Mutations in a minibinder against CENSYa_1764

The target is the DNA-binding protein CENSYa_1764 from Nitrososphaerota.

Target sequence: MSYTDPDDSLPEHVPGEAEMSAQKEAILKQILEPQARMRLSNIRMVKPETAAALESHLINAASQGRLAGKISDEHLKQILQSMQKPRREFKINRR

Starting binder: MNYNYSDADIERIAKRLQRLAREYIKKYAKADTPKIRAFKAGMLNLNYLRIVVEVLAIDHLSEEEIVEQFMKLLKREHRKALQ

Co-folded model of the target and the binder:
């Protein structure tokens, strides 16, 4: 990640991108319940750009400590809906 | 807004897509190859179809627009399975 990554003389496949993808997947596995992970996989099959945006949203929220626990399938669905029209308040595991 | 479609609406529309896929398959997907069998199984899977409806509904598509987009997807997948 850091500047310690060596100069990469390999072709166009960038190791930093692969490392970021692996790190992203590890984070998603920690923050999503199994059914939510399955839904995300299916979203990728239908609309890859929507799935990528959702993944970025989740990782950003997790990094900022905004997630109280693992995201259920229903909460993932709600988050996806809010991305198109942000709601007044984002609620996950409210009580 | 995004919640125009209740869970019941999503289920109903997914079943509509399944019926349309079944009718299409009956008319046009008659070859008996492993690829065609996988195509049929995939396009008739209700869990997948529910997600197709949910994802397309996020873009504020009408039910008829969802059907239109699904039919394009169905035809594309059929063509791929024929190759």
């Amino acid at each position: 990640m850091s500047y310690t990554d060596p100069d990469d003389s390999l072709p166009e496949h960038v190791p930093g991108e692969a490392e970021m993808s692996a790190q992203k997947e590890a984070i998603l596995k920690q923050i999503l319940e199994p059914q939510a992970r399955m839904r995300l996989s299916n979203i990728r099959m239908v609309k890859p750009e929507t799935a990528a945006a959702l993944e970025s949203h989740l990782i950003n929220a997790a990094s900022q400590g905004r997630l109280a626990g693992k995201i259920s399938d229903e909460h993932l669905k709600q988050i996806l809906q809010s991305m198109q029209k942000p709601r007044r308040e984002f609620k996950i595991n409210r009580r | 807004m995004n919640y125009n479609y209740s869970d019941a609406d999503i289920e109903r529309i997914a079943k509509r897509l399944q019926r349309l896929a079944r009718e299409y398959i009956k008319k046009y997907a008659k070859a008996d190859t492993p690829k065609i069998r996988a195509f049929k199984a995939g396009m008739l899977n209700l869990n997948y179809l529910r997600i197709v409806v949910e994802v397309l509904a996020i873009d504020h598509l009408s039910e008829e627009e969802i059907v239109e987009q699904f039919m394009k997807l169905l035809k594309r997948e059929h063509r791929k399975a024929l190759q």

Every structure and outcome here comes from computed models of the complex, not from measurement.

Step 1. What does N2S do in the binder's opening loop, given that the starting baseline has no reliable placement on the target?

Prediction: The ranking is essentially unchanged, and the baseline stays. S2 makes no lasting contact, so the swap between small polar residues probably matters little.

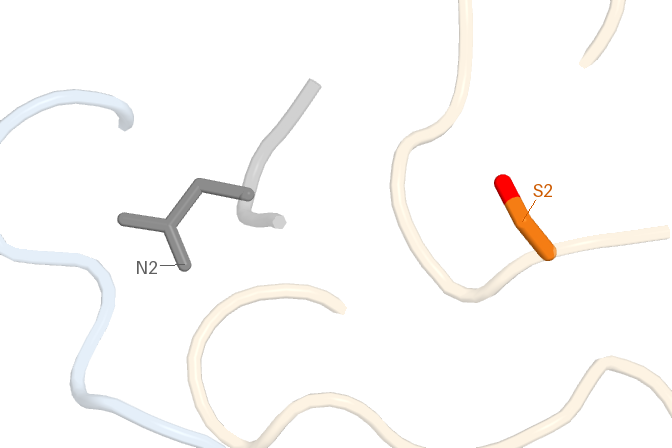
N2S, with no target residue near enough to draw; close-ups show old side chains in gray, new ones in orange and target residues in blue. Each close-up shows one of several predicted models, with close polar atoms joined by dashes; the discussion ignores those that don't recur across predictions.

Step 2. How does N2S+E54R+D59L fare, adding the replacement of two helix 3 acids whose contacts are undefined?

Prediction: It ranks worse. The binder's placement remains uncertain, so contacts cannot explain the decline.

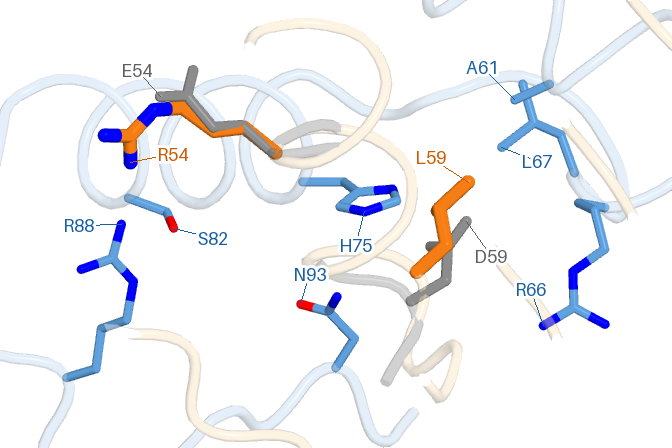
D59L and E54R, with target residues including R66, H75 and R88.

Step 3. What about D7A+I51M+H60Y, in helix 1, helix 3 and a loop, again with no established contacts?

Prediction: The combination is expected to hurt, and it offers no dependable interface to interpret.

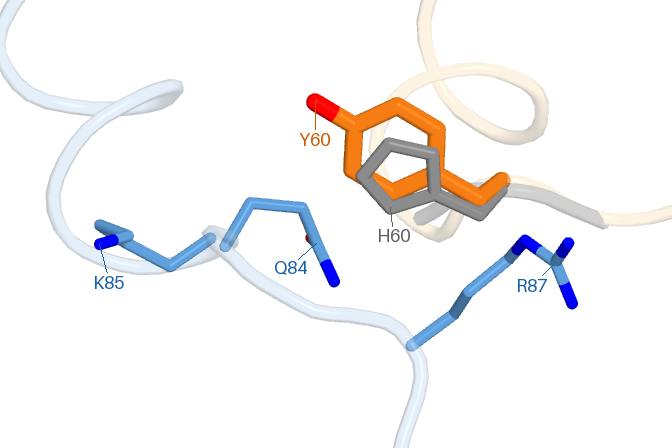
H60Y, with target Q84, K85 and R87.

Step 4. What follows when E54F+V55I+D59I makes helix 3 of the unplaced binder more hydrophobic?

Prediction: The variant ranks worse. This added nonpolar surface does not settle the binder on any site.

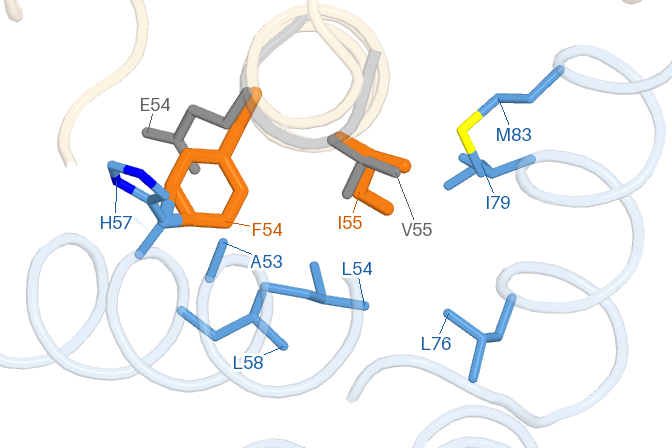
V55I and E54F, with target residues including L54, H57 and I79.

Step 5. How does M1S+G42R+I58L, changing the first residue and helices 2 and 3, compare with the still unplaced baseline?

Prediction: It ranks far better and becomes the baseline. Binder R42 lies against target M45, while binder L58 nestles against target L80, Q81 and Q84, with a backbone hydrogen bond to Q84. S1 has no stable partner. The reach of arginine and the shape of leucine plausibly anchor separate patches, though no mutation can be credited individually.

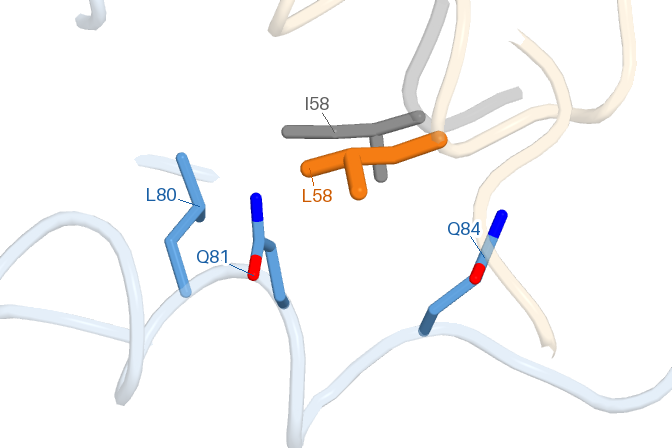
I58L, with target L80, Q81 and Q84.

Step 6. Binder loop residue N4 has no persistent contact. What does N4L do?

Prediction: It is predicted to be harmless, but is not kept. L4 grazes target Q84 and R87, and binder I51 gains contact with target I43. Binder L58 loses its hydrogen bond and binder E77 leaves target M45, so the changes may cancel.

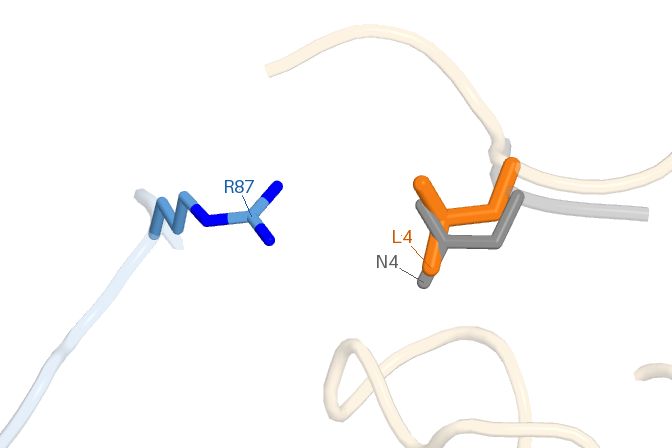
N4L, with target R87.

Step 7. Binder Y3 touches target Q81, binder H60 meets target Q84 and R87 and hydrogen-bonds to the K85 backbone, and binder R76 brushes target M45. What comes of Y3S+H60Y+R76M?

Prediction: It ranks about level, leaving the baseline in place. Y60 keeps histidine's contacts, adding target P86 and a hydrogen bond to the R87 backbone. S3 and M76 make no lasting contact, which may offset that gain.

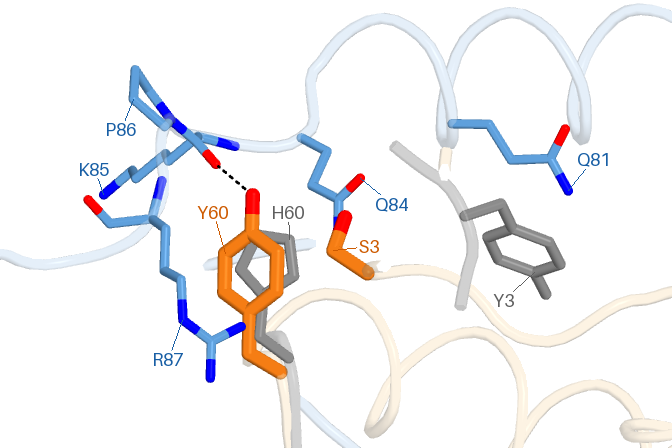
H60Y and Y3S, with target Q81 and Q84 through R87.

Step 8. What does R76I do alone, replacing the helix 4 arginine that brushes target M45?

Prediction: It is predicted to impair binding. I76 has no steady partner, and binder L58 loses its hydrogen bond, although binder D59 gains a salt bridge to target K85. A beta-branched residue may suit this helix less well than flexible arginine or methionine.

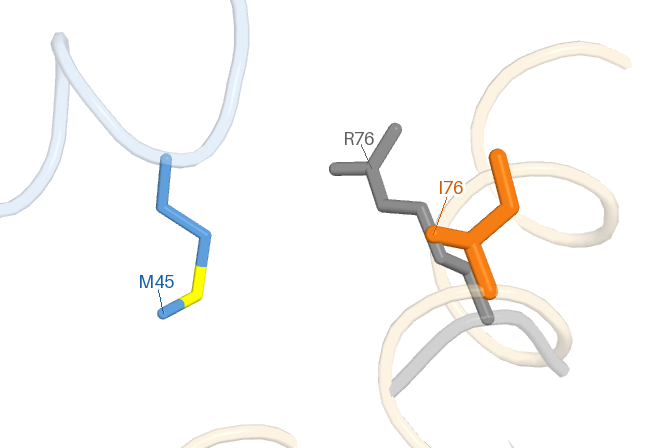
R76I, with target M45.

Step 9. Binder E54 forms salt bridges with target R39 and K77, while binder Y3 touches target Q81 and binder H60 meets target Q84, K85 and R87. How does Y3H+E54K+H60W fare?

Prediction: It ranks far worse, and the binder loses its defined placement. Lysine facing positive target residues suggests repulsion, but the other mutations may contribute.

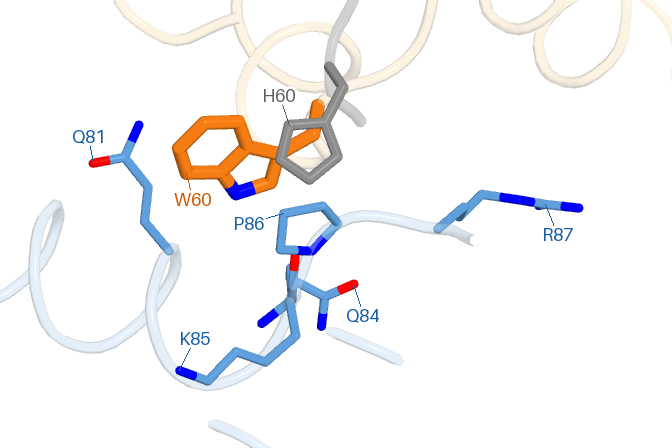
H60W, with target Q81 and Q84 through R87.

Step 10. What happens when H60E puts an acid in place of the histidine beside target Q84, K85 and R87?

Prediction: The mutation is expected to hurt. E60 only skims target K85. Despite the positive charges nearby, this loop seems to prefer a ring such as histidine or tyrosine, which can lie against it and donate a hydrogen bond to its backbone.

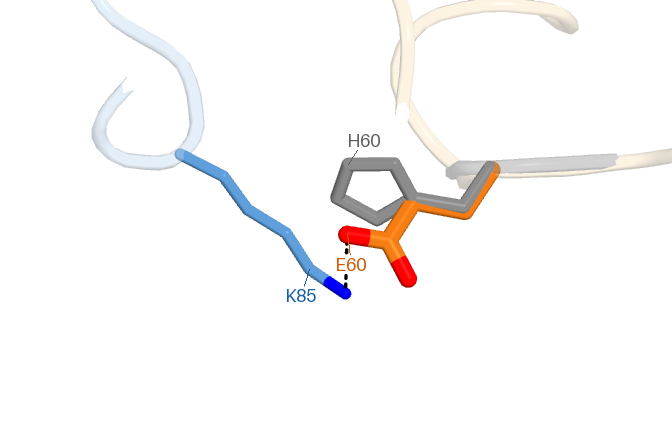
H60E, with target K85.

Step 11. Binder Y3 touches target Q81, and binder D7 and D59 form salt bridges with target K77 and K47, respectively. What is the effect of Y3L+D7H+D59S?

Prediction: It is predicted to be very harmful, leaving no trustworthy arrangement of the complex. Losing the acids that pair with target lysines is a likely cause, though none of these mutations is tested alone.

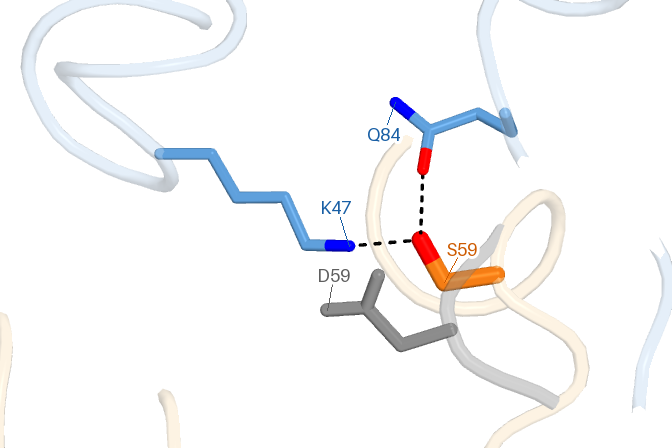
D59S, with target K47 and Q84.

Step 12. Binder I51 rests on target R39 and N42, binder V52 on target V46, and binder H60 on the target loop around K85. What does I51Y+V52L+H60W do?

Prediction: The design ranks far worse and no longer docks convincingly. Every replacement is larger, so crowding is plausible, but it cannot be traced to one position.

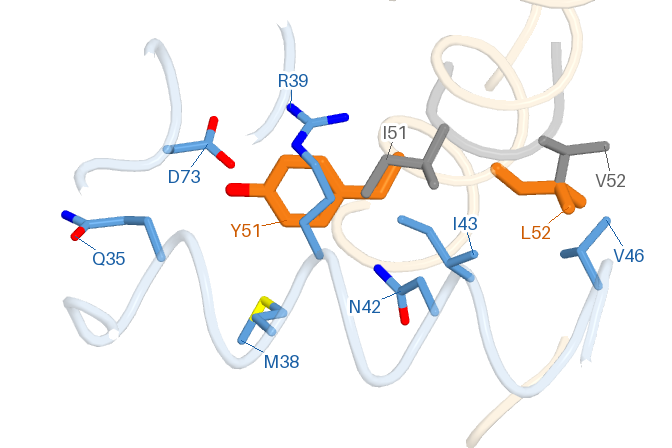
I51Y and V52L, with target residues including R39, N42 and V46.

Step 13. Binder V55, in helix 3, sits among target I43, V46 and K47. What follows from V55F?

Prediction: This single mutation is predicted to impair binding severely, and the placement becomes uncertain. Valine probably fills a snug hollow with no room for a phenyl ring.

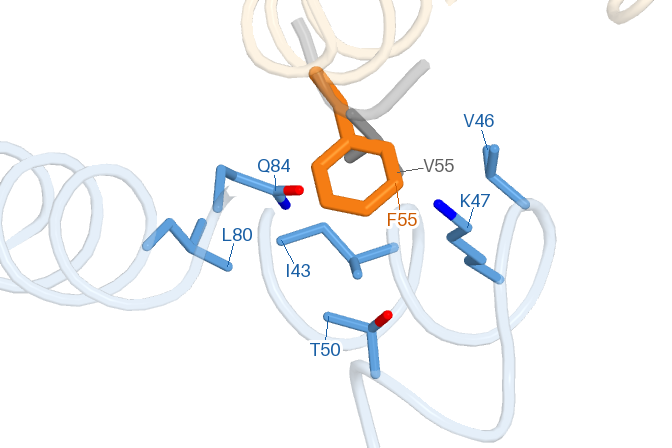
V55F, with target residues including I43, V46 and K47.

Step 14. Binder H60 meets the target loop around K85, while binder R76 grazes target M45 and binder E77 leans on it. How does H60T+R76L+E77V compare?

Prediction: It ranks worse. None of the new residues holds a contact, binder Y48 leaves target M45, and binder L58 loses its hydrogen bond. The shorter side chains may fail to reach the target.

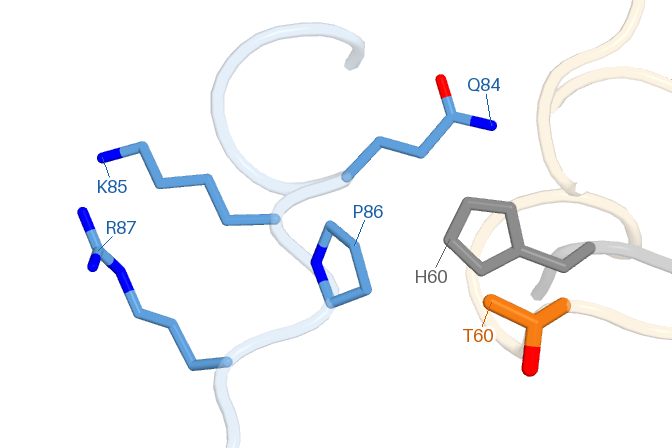
H60T, with target Q84, K85, P86 and R87.

Step 15. Binder L58, in helix 3, lies against target L80, Q81 and Q84. What does L58H do?

Prediction: It is expected to hurt greatly, with no reliable docking left. A polar ring is probably a poor substitute for leucine beside the nonpolar target L80.

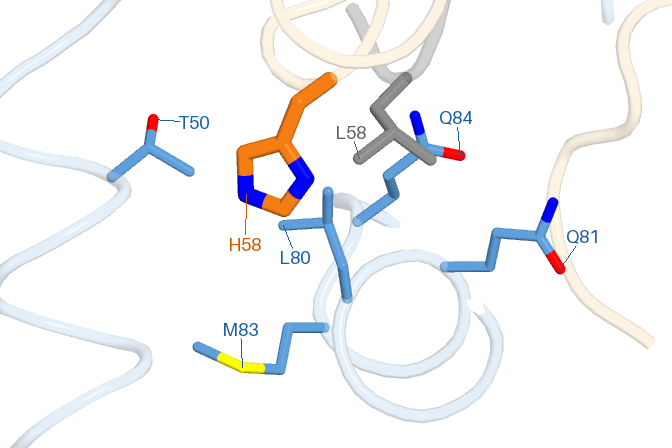
L58H, with target residues including L80, Q81 and Q84.

Step 16. Binder Y48, also in helix 3, covers target N42, M45 and V46. What comes of Y48T?

Prediction: The variant ranks far better and becomes the baseline. T48 touches only target N42, but binder R42 gains hydrogen bonds to the side chain and backbone of target S41, and binder M43 reaches target M45. Binder L56 loses contact with target K47, and binder L58 loses its hydrogen bond. Removing the bulky ring likely lets helix 2 approach, so a residue with less contact of its own can serve the whole interface better.

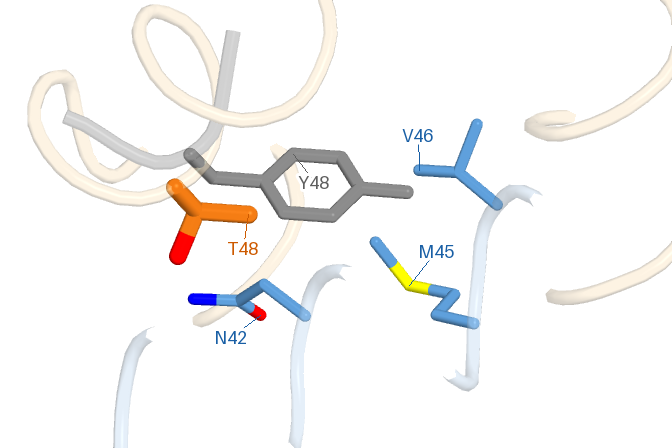
Y48T, with target N42, M45 and V46.

Step 17. Binder T48, L56 and E77 touch target N42, V46 and M45, respectively. What is the effect of T48L+L56Y+E77V?

Prediction: The set is predicted to be harmful. Those contacts survive, and binder L48, Y56 and I51 add target M45, K47 and I43, respectively. However, the binder shifts, and its R42 loses hydrogen bonds to target S41 and N42. Leucine at 48 may obstruct helix 2 as tyrosine seems to, though the other mutations could share responsibility.

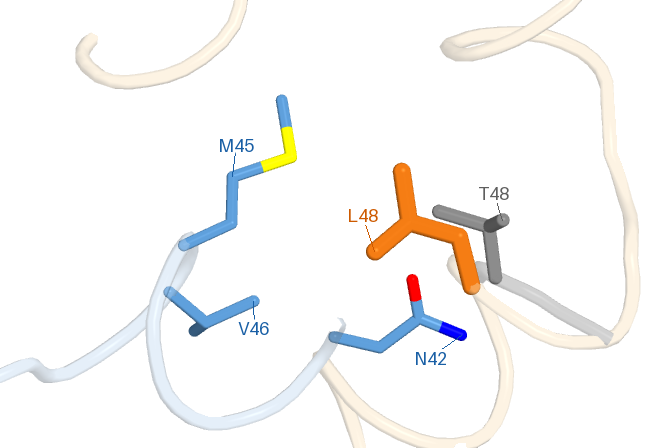
T48L, with target N42, M45 and V46.

Step 18. Binder E54 pairs with the charges of target R39 and K77. What does E54Q do?

Prediction: The ranking hardly moves, and the baseline keeps E54. Q54 hydrogen-bonds to target R39, suggesting that a neutral polar residue of similar shape can stand in for the acid.

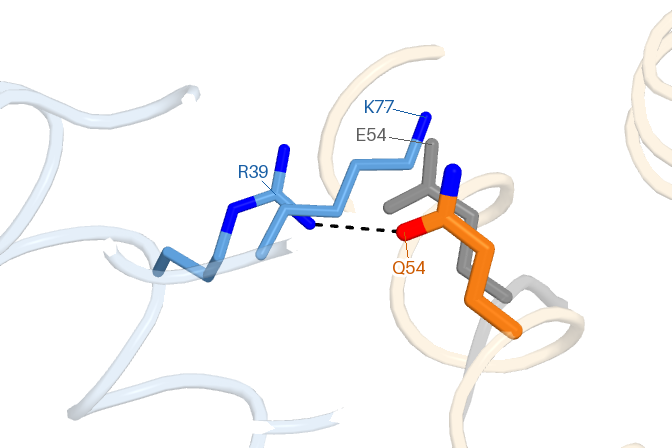
E54Q, with target R39 and K77.

Step 19. Binder R42 hydrogen-bonds to target S41 and N42 and lies on M45. Binder E54 forms salt bridges with target R39 and K77, as binder D59 does with target K47. How does R42W+E54Y+D59E fare?

Prediction: It ranks far worse, and the binder's position is no longer well defined. Tryptophan is unlikely to reproduce arginine's hydrogen bonding, while tyrosine and the longer acid may disturb the charge pairing. Their effects cannot be separated.

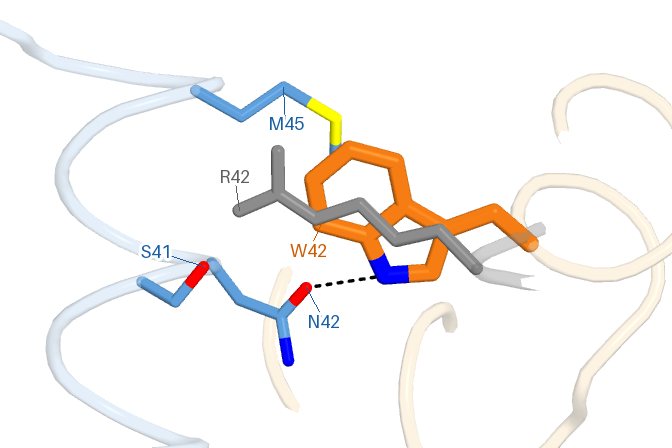
R42W, with target S41, N42 and M45.

The best design overall carries M1S+G42R+Y48T+I58L. It ranks far better than the start and has a confidently predicted interface.

Final binder: SNYNYSDADIERIAKRLQRLAREYIKKYAKADTPKIRAFKARMLNLNTLRIVVEVLALDHLSEEEIVEQFMKLLKREHRKALQ

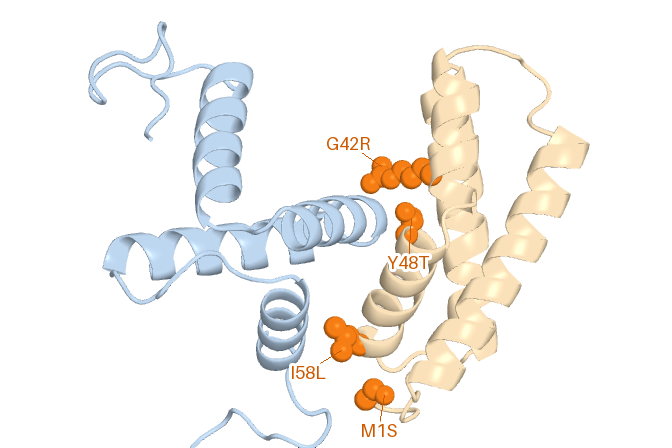
The final complex, with the target pale blue, the binder pale orange and side chains that differ from the start as orange spheres.

The predictions favor a binder whose helix 3 presents aliphatic side chains of modest size: I51 against target R39 and N42, V52 and L56 against target V46, V55 among target I43, V46 and K47, and L58 against target L80 and Q84. They also favor a small residue at binder position 48, alongside an arginine at 42 that hydrogen-bonds to target S41 and N42. Binder R42, M43, L73 and E77 surround target M45, and binder R76 hydrogen-bonds to its backbone.

Around this core, the models favor binder D59 paired with target K47, glutamate or glutamine at binder position 54 facing target R39, and histidine or possibly tyrosine at binder position 60 beside target R87. Single mutations argue against phenylalanine at binder position 55, histidine at 58, tyrosine at 48, glutamate at 60 and isoleucine at 76. Combined mutations suggest, less firmly, avoiding a positive or aromatic residue at 54 and tryptophan at 42 or 60.